Researcher: Which surface of the target does this nanobody cover?

Modeller: It covers an exposed strand edge and neighbouring strands and loops on Arabidopsis PLASTID MOVEMENT IMPAIRED 1 (PMI1). All structures and binding effects here are computed predictions, not measurements.

Researcher: The target sequence is: LVRIGMQKLSCLLSVEVVAAQNLPASMNGLRLGVCVRKKETKDGAVQTMPCRVSQGSADFEETLFIKCHVYYSPANGKGSPAKFEARPFLFYLFAVDAKELEFGRHVVDLSELIQESVEKMNYEGARVRQWDMNWGLSGKAKGGELALKLGFQI

The starting binder is: EVQLVESGGGLVQPGGSLRLSCAASGFTFSSEYWIGWVRRAPGKGEELVARISGSGDSTSYADSVKGRFTISADISKNTAYLQMNSLRVEDTAVYYCARDSGYEYGFDYWGQGTLVTVSS

Computed backbone of the complex, before any changes:
Amino acid sequence: LVRIGMQKLSCLLSVEVVAAQNLPASMNGLRLGVCVRKKETKDGAVQTMPCRVSQGSADFEETLFIKCHVYYSPANGKGSPAKFEARPFLFYLFAVDAKELEFGRHVVDLSELIQESVEKMNYEGARVRQWDMNWGLSGKAKGGELALKLGFQI
Amino acid sequence: EVQLVESGGGLVQPGGSLRLSCAASGFTFSSEYWIGWVRRAPGKGEELVARISGSGDSTSYADSVKGRFTISADISKNTAYLQMNSLRVEDTAVYYCARDSGYEYGFDYWGQGTLVTVSS
Repeated sequence: LVRIGMQKLSCLLSVEVVAAQNLPASMNGLRLGVCVRKKETKDGAVQTMPCRVSQGSADFEETLFIKCHVYYSPANGKGSPAKFEARPFLFYLFAVDAKELEFGRHVVDLSELIQESVEKMNYEGARVRQWDMNWGLSGKAKGGELALKLGFQI
Repeated sequence: EVQLVESGGGLVQPGGSLRLSCAASGFTFSSEYWIGWVRRAPGKGEELVARISGSGDSTSYADSVKGRFTISADISKNTAYLQMNSLRVEDTAVYYCARDSGYEYGFDYWGQGTLVTVSS
């Protein structure tokens, strides 16, 4: 038994894929996508529709919503806070027609976002549920960046 | 053999709502296929509006409609829906239901389209 004493939290992960930008001119005309999936498995992968690079930018302007679960140990009355089991997601840019190209991979653990949201609420009374990400790209996209906004709903 | 039939289009005032339906036949909704709504405004190309996975677990929206439109599916009726709220004049278009296999990065079957006109 993997999760004795834990409870299951149903979450909706939101991924607003803004743009890949500052791309080298050699990438103009490529069709790009952004893939999001659980790091441990390949099932349940979700990706944007293809977006063609023009003048160094692929402007996706698409938001993905992914149903998922996070297990946690509840807070107790003795001051122990809730603890969330790791739930890492893998993010990467890909070229639709040239899948051998790699532009880097990024991992975000949803449990850490949830934990940060809980802590900010407890410490500052702030409801932080959106995180702006601007990730440097590698490979043929070196010098470029991938802009996303991550969030969750319970 | 595969068919997608849209219904529910019409004339509505800005701020109004419409619900589009897409009845599918020749295949069943499954994790293998996504169902999407694509629109073509007069003189403009295709614009993705929304997609839903056949399992219903994942959706996507163009940011221009996010928060106003909701895609859903009723697997028992093999039908997808697009609830359109807070409609604007720029939402005027022919709306097409389409099937996305995912593996080909595009839509392989299209419905006939249903016209939505948002005008005061």

Numbering is sequential along each chain. What happens to affinity when R51W, S58M and D100Y enter the binder?

Modeller: Binder Arg51 forms a salt bridge with target Glu62, hydrogen-bonds to the Gln47 backbone and rests against Met49. Binder Ser58 grazes target Val46, Phe65 and Ile66, and binder Asp100 grazes Met49. Predicted affinity falls sharply. The mutant has no reliable docking position; losing the arginine's polar contacts is a plausible cause, though not an isolated one.

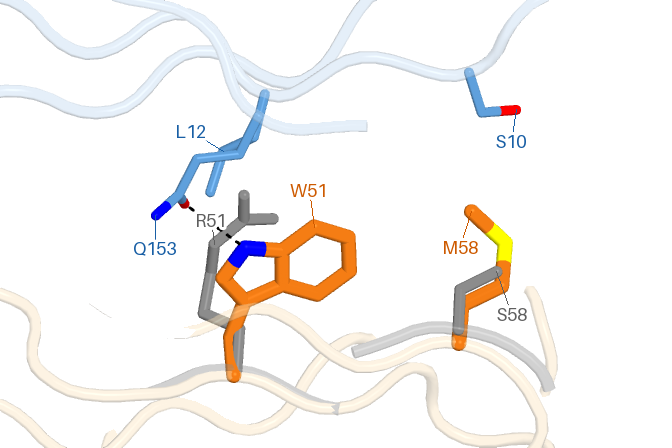
R51W and S58M near target Ser10, Leu12 and Gln153, with the old binder laid onto the new pose, old side chains gray, new ones orange and target residues blue. These views use one predicted model apiece and draw its polar contacts as dashes; some don't hold up in repeat predictions, and the text doesn't count them.

Researcher: What would you expect from G102P, Y103E, E104L and G106S in CDR3?

Modeller: Of these, only Gly102 reaches the target, brushing Gln47. Expect slightly stronger binding, making this the running best. Contacts at these positions stay the same and don't explain the gain, although proline might stiffen the loop.

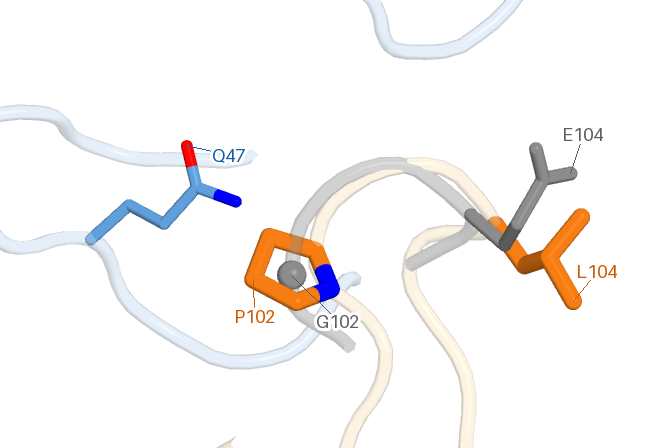
E104L and G102P, with target Gln47.

Researcher: Assume P102E, E103G and S106D are introduced. Is binding predicted to drop?

Modeller: Binder Pro102 brushes target Gln47, while the others have no lasting contact. Yes, it's predicted to drop steeply. Binder Tyr105 gains contacts with target Thr48 and Met49, but binder Arg51 loses its Glu62 salt bridge and Met49 packing. The altered loop may shift the binder's seating.

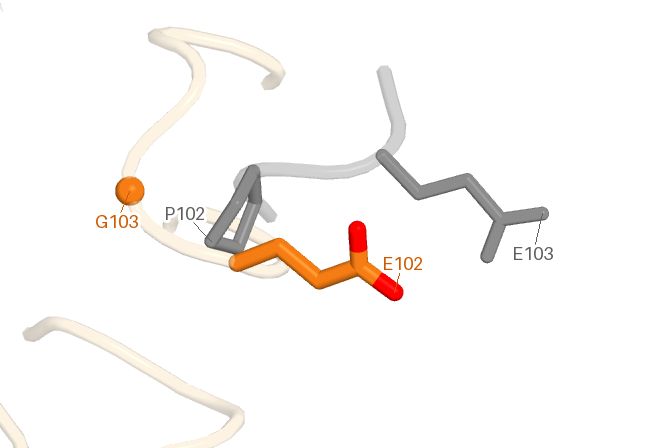
P102E and E103G, with the old binder laid onto the new pose.

Researcher: Would R51F and Y105Q be worth keeping?

Modeller: Binder Arg51 holds target Gln47, Met49 and Glu62, and binder Tyr105 lies against target Gln47, Phe94, Val96 and Lys99. No, predicted binding declines greatly, and no dependable complex emerges. Phenylalanine cannot form the salt bridge and glutamine lacks tyrosine's broad ring, so either could be responsible.

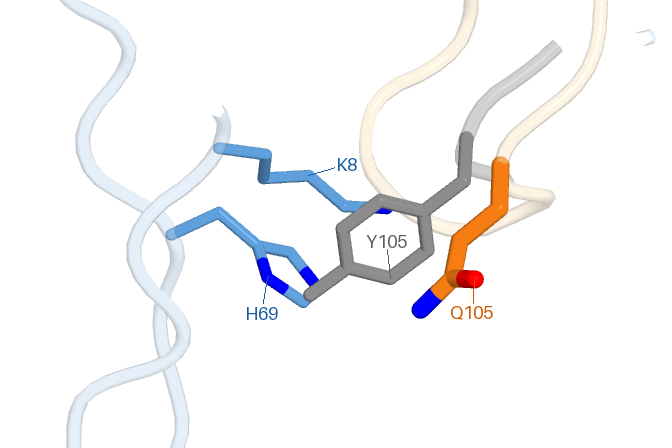
Y105Q near target Lys8 and His69, with the old binder superimposed on the new pose.

Researcher: What happens to affinity with S101Y and P102G?

Modeller: Binder Ser101 has no stable contact, and Pro102 skims target Gln47. Modelled affinity falls sharply. Neither new residue engages the target, and binder Tyr105 loses target Phe94 and Lys99. Since the starting design tolerates Gly102, I suspect the bulk at 101 distorts the loop.

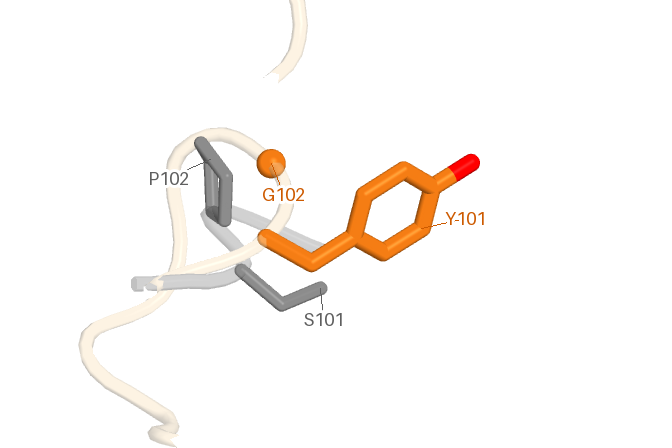
P102G and S101Y, with the old binder laid onto the new pose.

Researcher: What would you expect from S58Y, D63N, E103Y and L104E?

Modeller: Binder Ser58 lightly touches target Val46, Phe65 and Ile66. Framework Asp63 hydrogen-bonds to target Glu61 and Thr63 but sits near the similarly charged Glu16. The other two make no steady contact. Expect slightly stronger binding; this becomes the running best. Binder Tyr58 now covers target Gly44, Val46 and Ile66, and binder Asn63 hydrogen-bonds to Glu16. Fuller packing and relief of repulsion may both contribute.

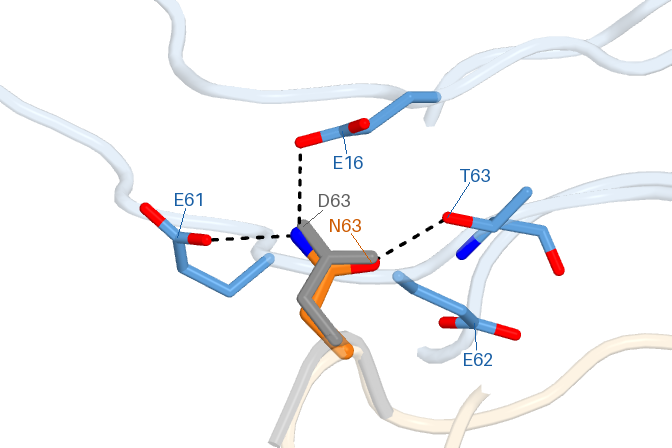
D63N, with target Glu16, Glu61, Glu62 and Thr63.

Researcher: Assume E32R, Y103E and E104L are added. Is binding predicted to drop?

Modeller: None of the old residues holds the target. No, it's predicted to stay about level, and the running best stands. The replacements don't engage either, which may be why the charge changes matter little.

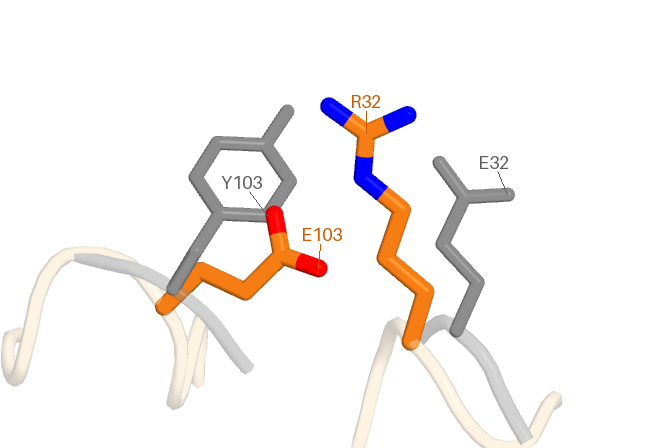
Y103E and E32R on the binder.

Researcher: Would F29I and E32G in CDR1 be worth keeping?

Modeller: Neither Phe29 nor Glu32 has a persistent target contact. No, predicted binding declines. The new residues have none either, so contacts leave this unexplained.

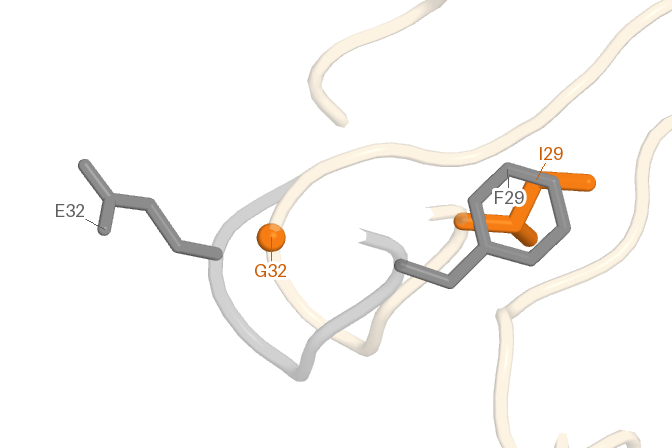
F29I and E32G on the binder.

Researcher: What happens to affinity with D57S, Y58F, P102N and Y105W?

Modeller: Binder Asp57 pairs backbones with target Lys67, and binder Tyr58 covers the Val46 patch. In CDR3, Pro102 grazes target Gln47, while Tyr105 lies against target Gln47, Pro50, Phe94, Val96 and Lys99, hydrogen-bonding to that lysine. Predicted affinity holds steady, so these aren't carried forward. Ser57 and Phe58 preserve their predecessors' contacts, suggesting that the carboxylate and hydroxyl are dispensable. Trp105 loses the lysine bond, but it and Asn102 bond to target Gln47, perhaps compensating.

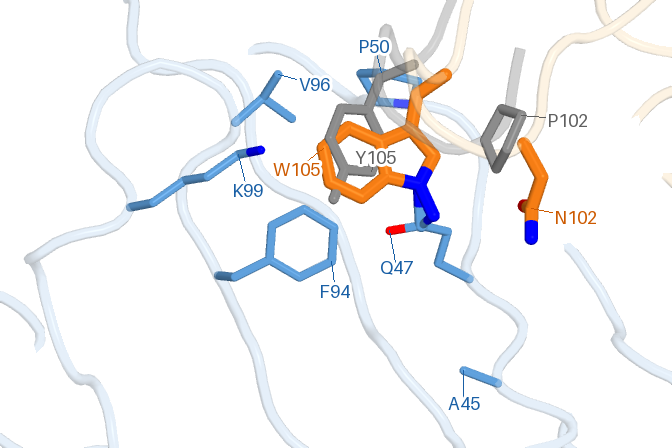
Y105W and P102N, with target Gln47, Pro50, Phe94, Val96 and Lys99.

Researcher: What would you expect from Y105W alone?

Modeller: Binder Tyr105 starts on that same patch, bonded to target Lys99. Expect weaker binding, probably. Tryptophan keeps most of the packing but loses Lys99, and binder Leu48 loses target Glu62. Tyrosine's hydroxyl may be useful in this version of the loop.

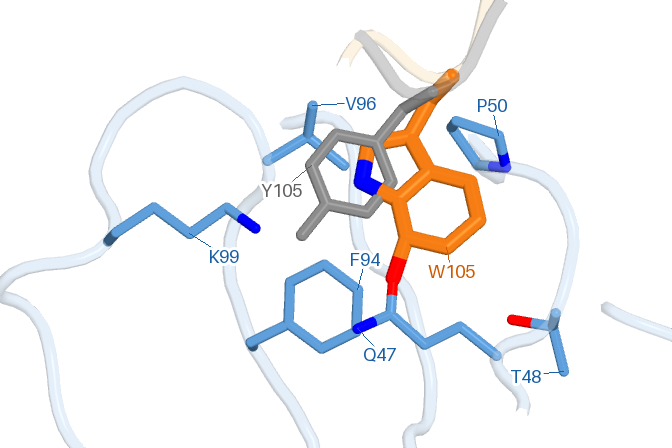
Y105W, with target Gln47, Thr48, Pro50, Phe94, Val96 and Lys99.

Researcher: Assume D100E, Y103E and E104L are introduced. Is binding predicted to drop?

Modeller: None of these positions steadily touches the target in the running best. Yes, it's predicted to drop heavily, with no trustworthy bound arrangement. Y103E and E104L are tolerated alongside E32R, so suspicion falls on D100E. A longer acidic side chain may fit poorly there.

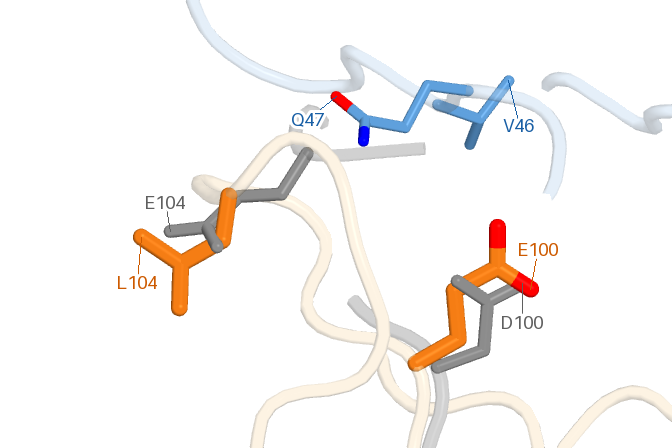
D100E and E104L near target Val46 and Gln47, with the old binder superimposed on the new pose.

Researcher: Would E32R, K66A, D100Y, Y103S and Y105W be worth keeping?

Modeller: Binder Lys66 forms a salt bridge with target Glu16, bonds to Thr63 and leans on Phe65. Binder Tyr105 occupies its usual patch, and the rest lack steady contacts. Yes, predicted binding improves, and this becomes the running best. Binder Ala66 gives up nearly all the lysine's contacts, but Tyr100 settles against target Met49 and Trp105 covers tyrosine's patch. Aromatic rings suit methionine, so Tyr100 may contribute, although it isn't isolated and doesn't rescue the mutant carrying R51W.

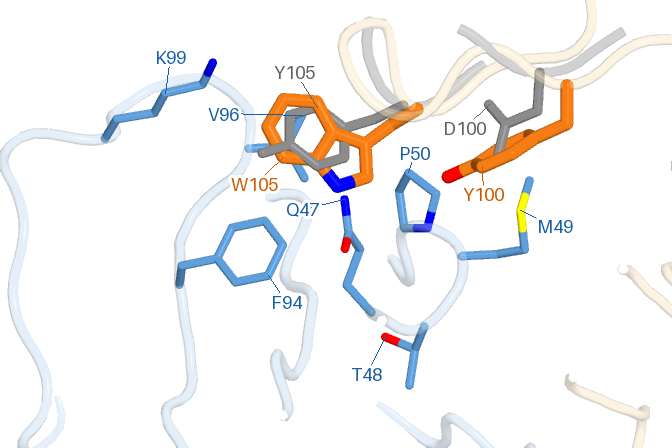
Y105W and D100Y, with target Gln47, Met49, Pro50, Phe94, Val96 and Lys99.

Researcher: What happens to affinity with F29I, S31R, R32N and W105Y?

Modeller: The CDR1 residues have no lasting contacts, while binder Trp105 rests on target Gln47, Pro50, Phe94, Val96 and Lys99. Predicted affinity rises slightly, giving a new running best. Tyrosine keeps that packing and restores the Lys99 hydrogen bond. That may explain the gain, though CDR1 could act indirectly.

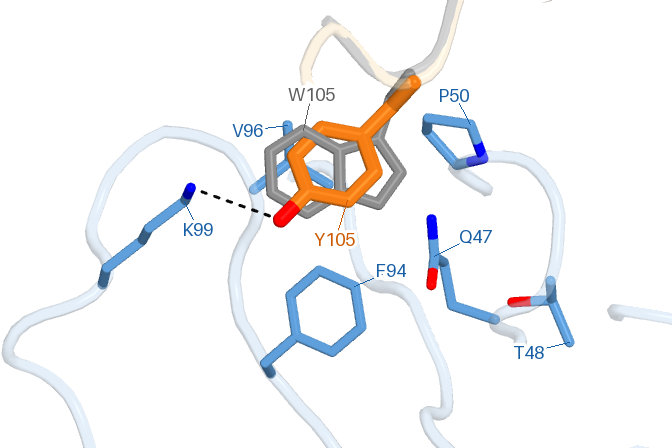
W105Y, with target Gln47, Pro50, Phe94, Val96 and Lys99.

Researcher: What would you expect from T59Y and P102N?

Modeller: Binder Thr59 pairs backbones with target Phe65, and the backbone of binder Pro102 now bonds to target Gln47. Expect roughly unchanged binding, so the running best stays. Tyr59 retains the pairing and adds packing against target Leu12 and Phe65, while Asn102 bonds to Gln47. The backbone may matter more than the side chain at 59.

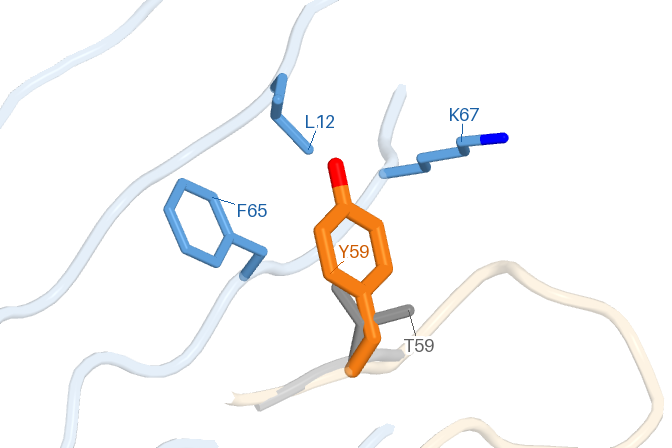
T59Y, with target Leu12, Phe65 and Lys67.

Researcher: Assume R31S and A66S are introduced. Is binding predicted to drop?

Modeller: Binder Arg31 has no stable contact, and Ala66 only skims target Thr63. No, it's predicted to stay about level, and neither mutation is kept. Ser31 remains unengaged and Ser66 merely brushes target Thr63 and Phe65, probably too lightly to matter.

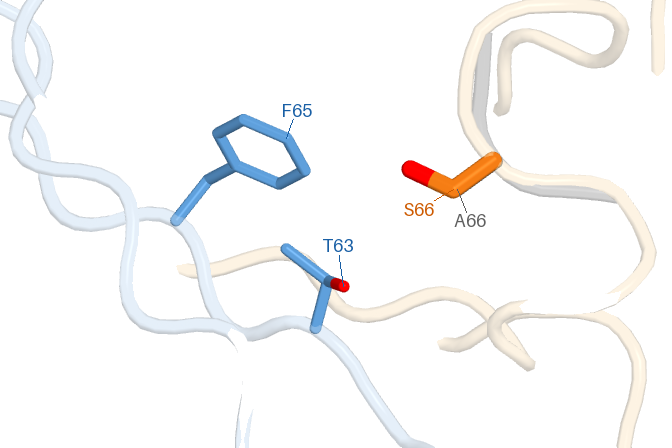
A66S, with target Thr63 and Phe65.

Researcher: Which design is best overall?

Modeller: The running best after F29I, S31R, R32N and W105Y, which is predicted to bind far better than the start. Its sequence is: EVQLVESGGGLVQPGGSLRLSCAASGFTISRNYWIGWVRRAPGKGEELVARISGSGDYTSYANSVAGRFTISADISKNTAYLQMNSLRVEDTAVYYCARYSPSEYSFDYWGQGTLVTVSS

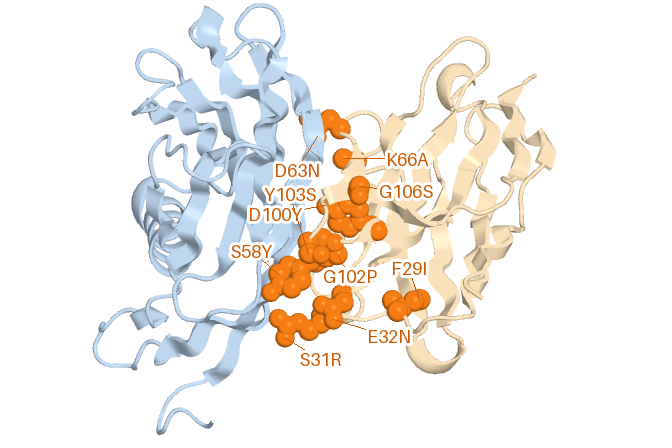
The final complex, with the target pale blue, the binder pale orange and side chains that differ from the start as orange spheres.

Researcher: What does this target want from a binder?

Modeller: The predictions favor backbone pairing from binder positions 57, 59, 61 and 63 to target Lys67, Phe65, Thr63 and Glu61, with binder Arg51 and Ser60 engaging target Glu62. Beside the target's acidic Glu16, a neutral hydrogen-bonding residue such as binder Asn63 appears suitable, while the salt bridge from binder Lys66 seems expendable.

They also favor aromatic binder residues: Trp34 and Tyr58 against target Val46, Tyr100 and Phe107 against target Met49, and Tyr105, narrowly over tryptophan, against target Phe94, Val96 and Lys99. Most mutations come in groups, so individual preferences remain inferences. With that caution, the predictions argue against aromatic replacements for binder Arg51, glutamate at 100, and the CDR3 combinations S101Y with P102G or P102E with E103G and S106D.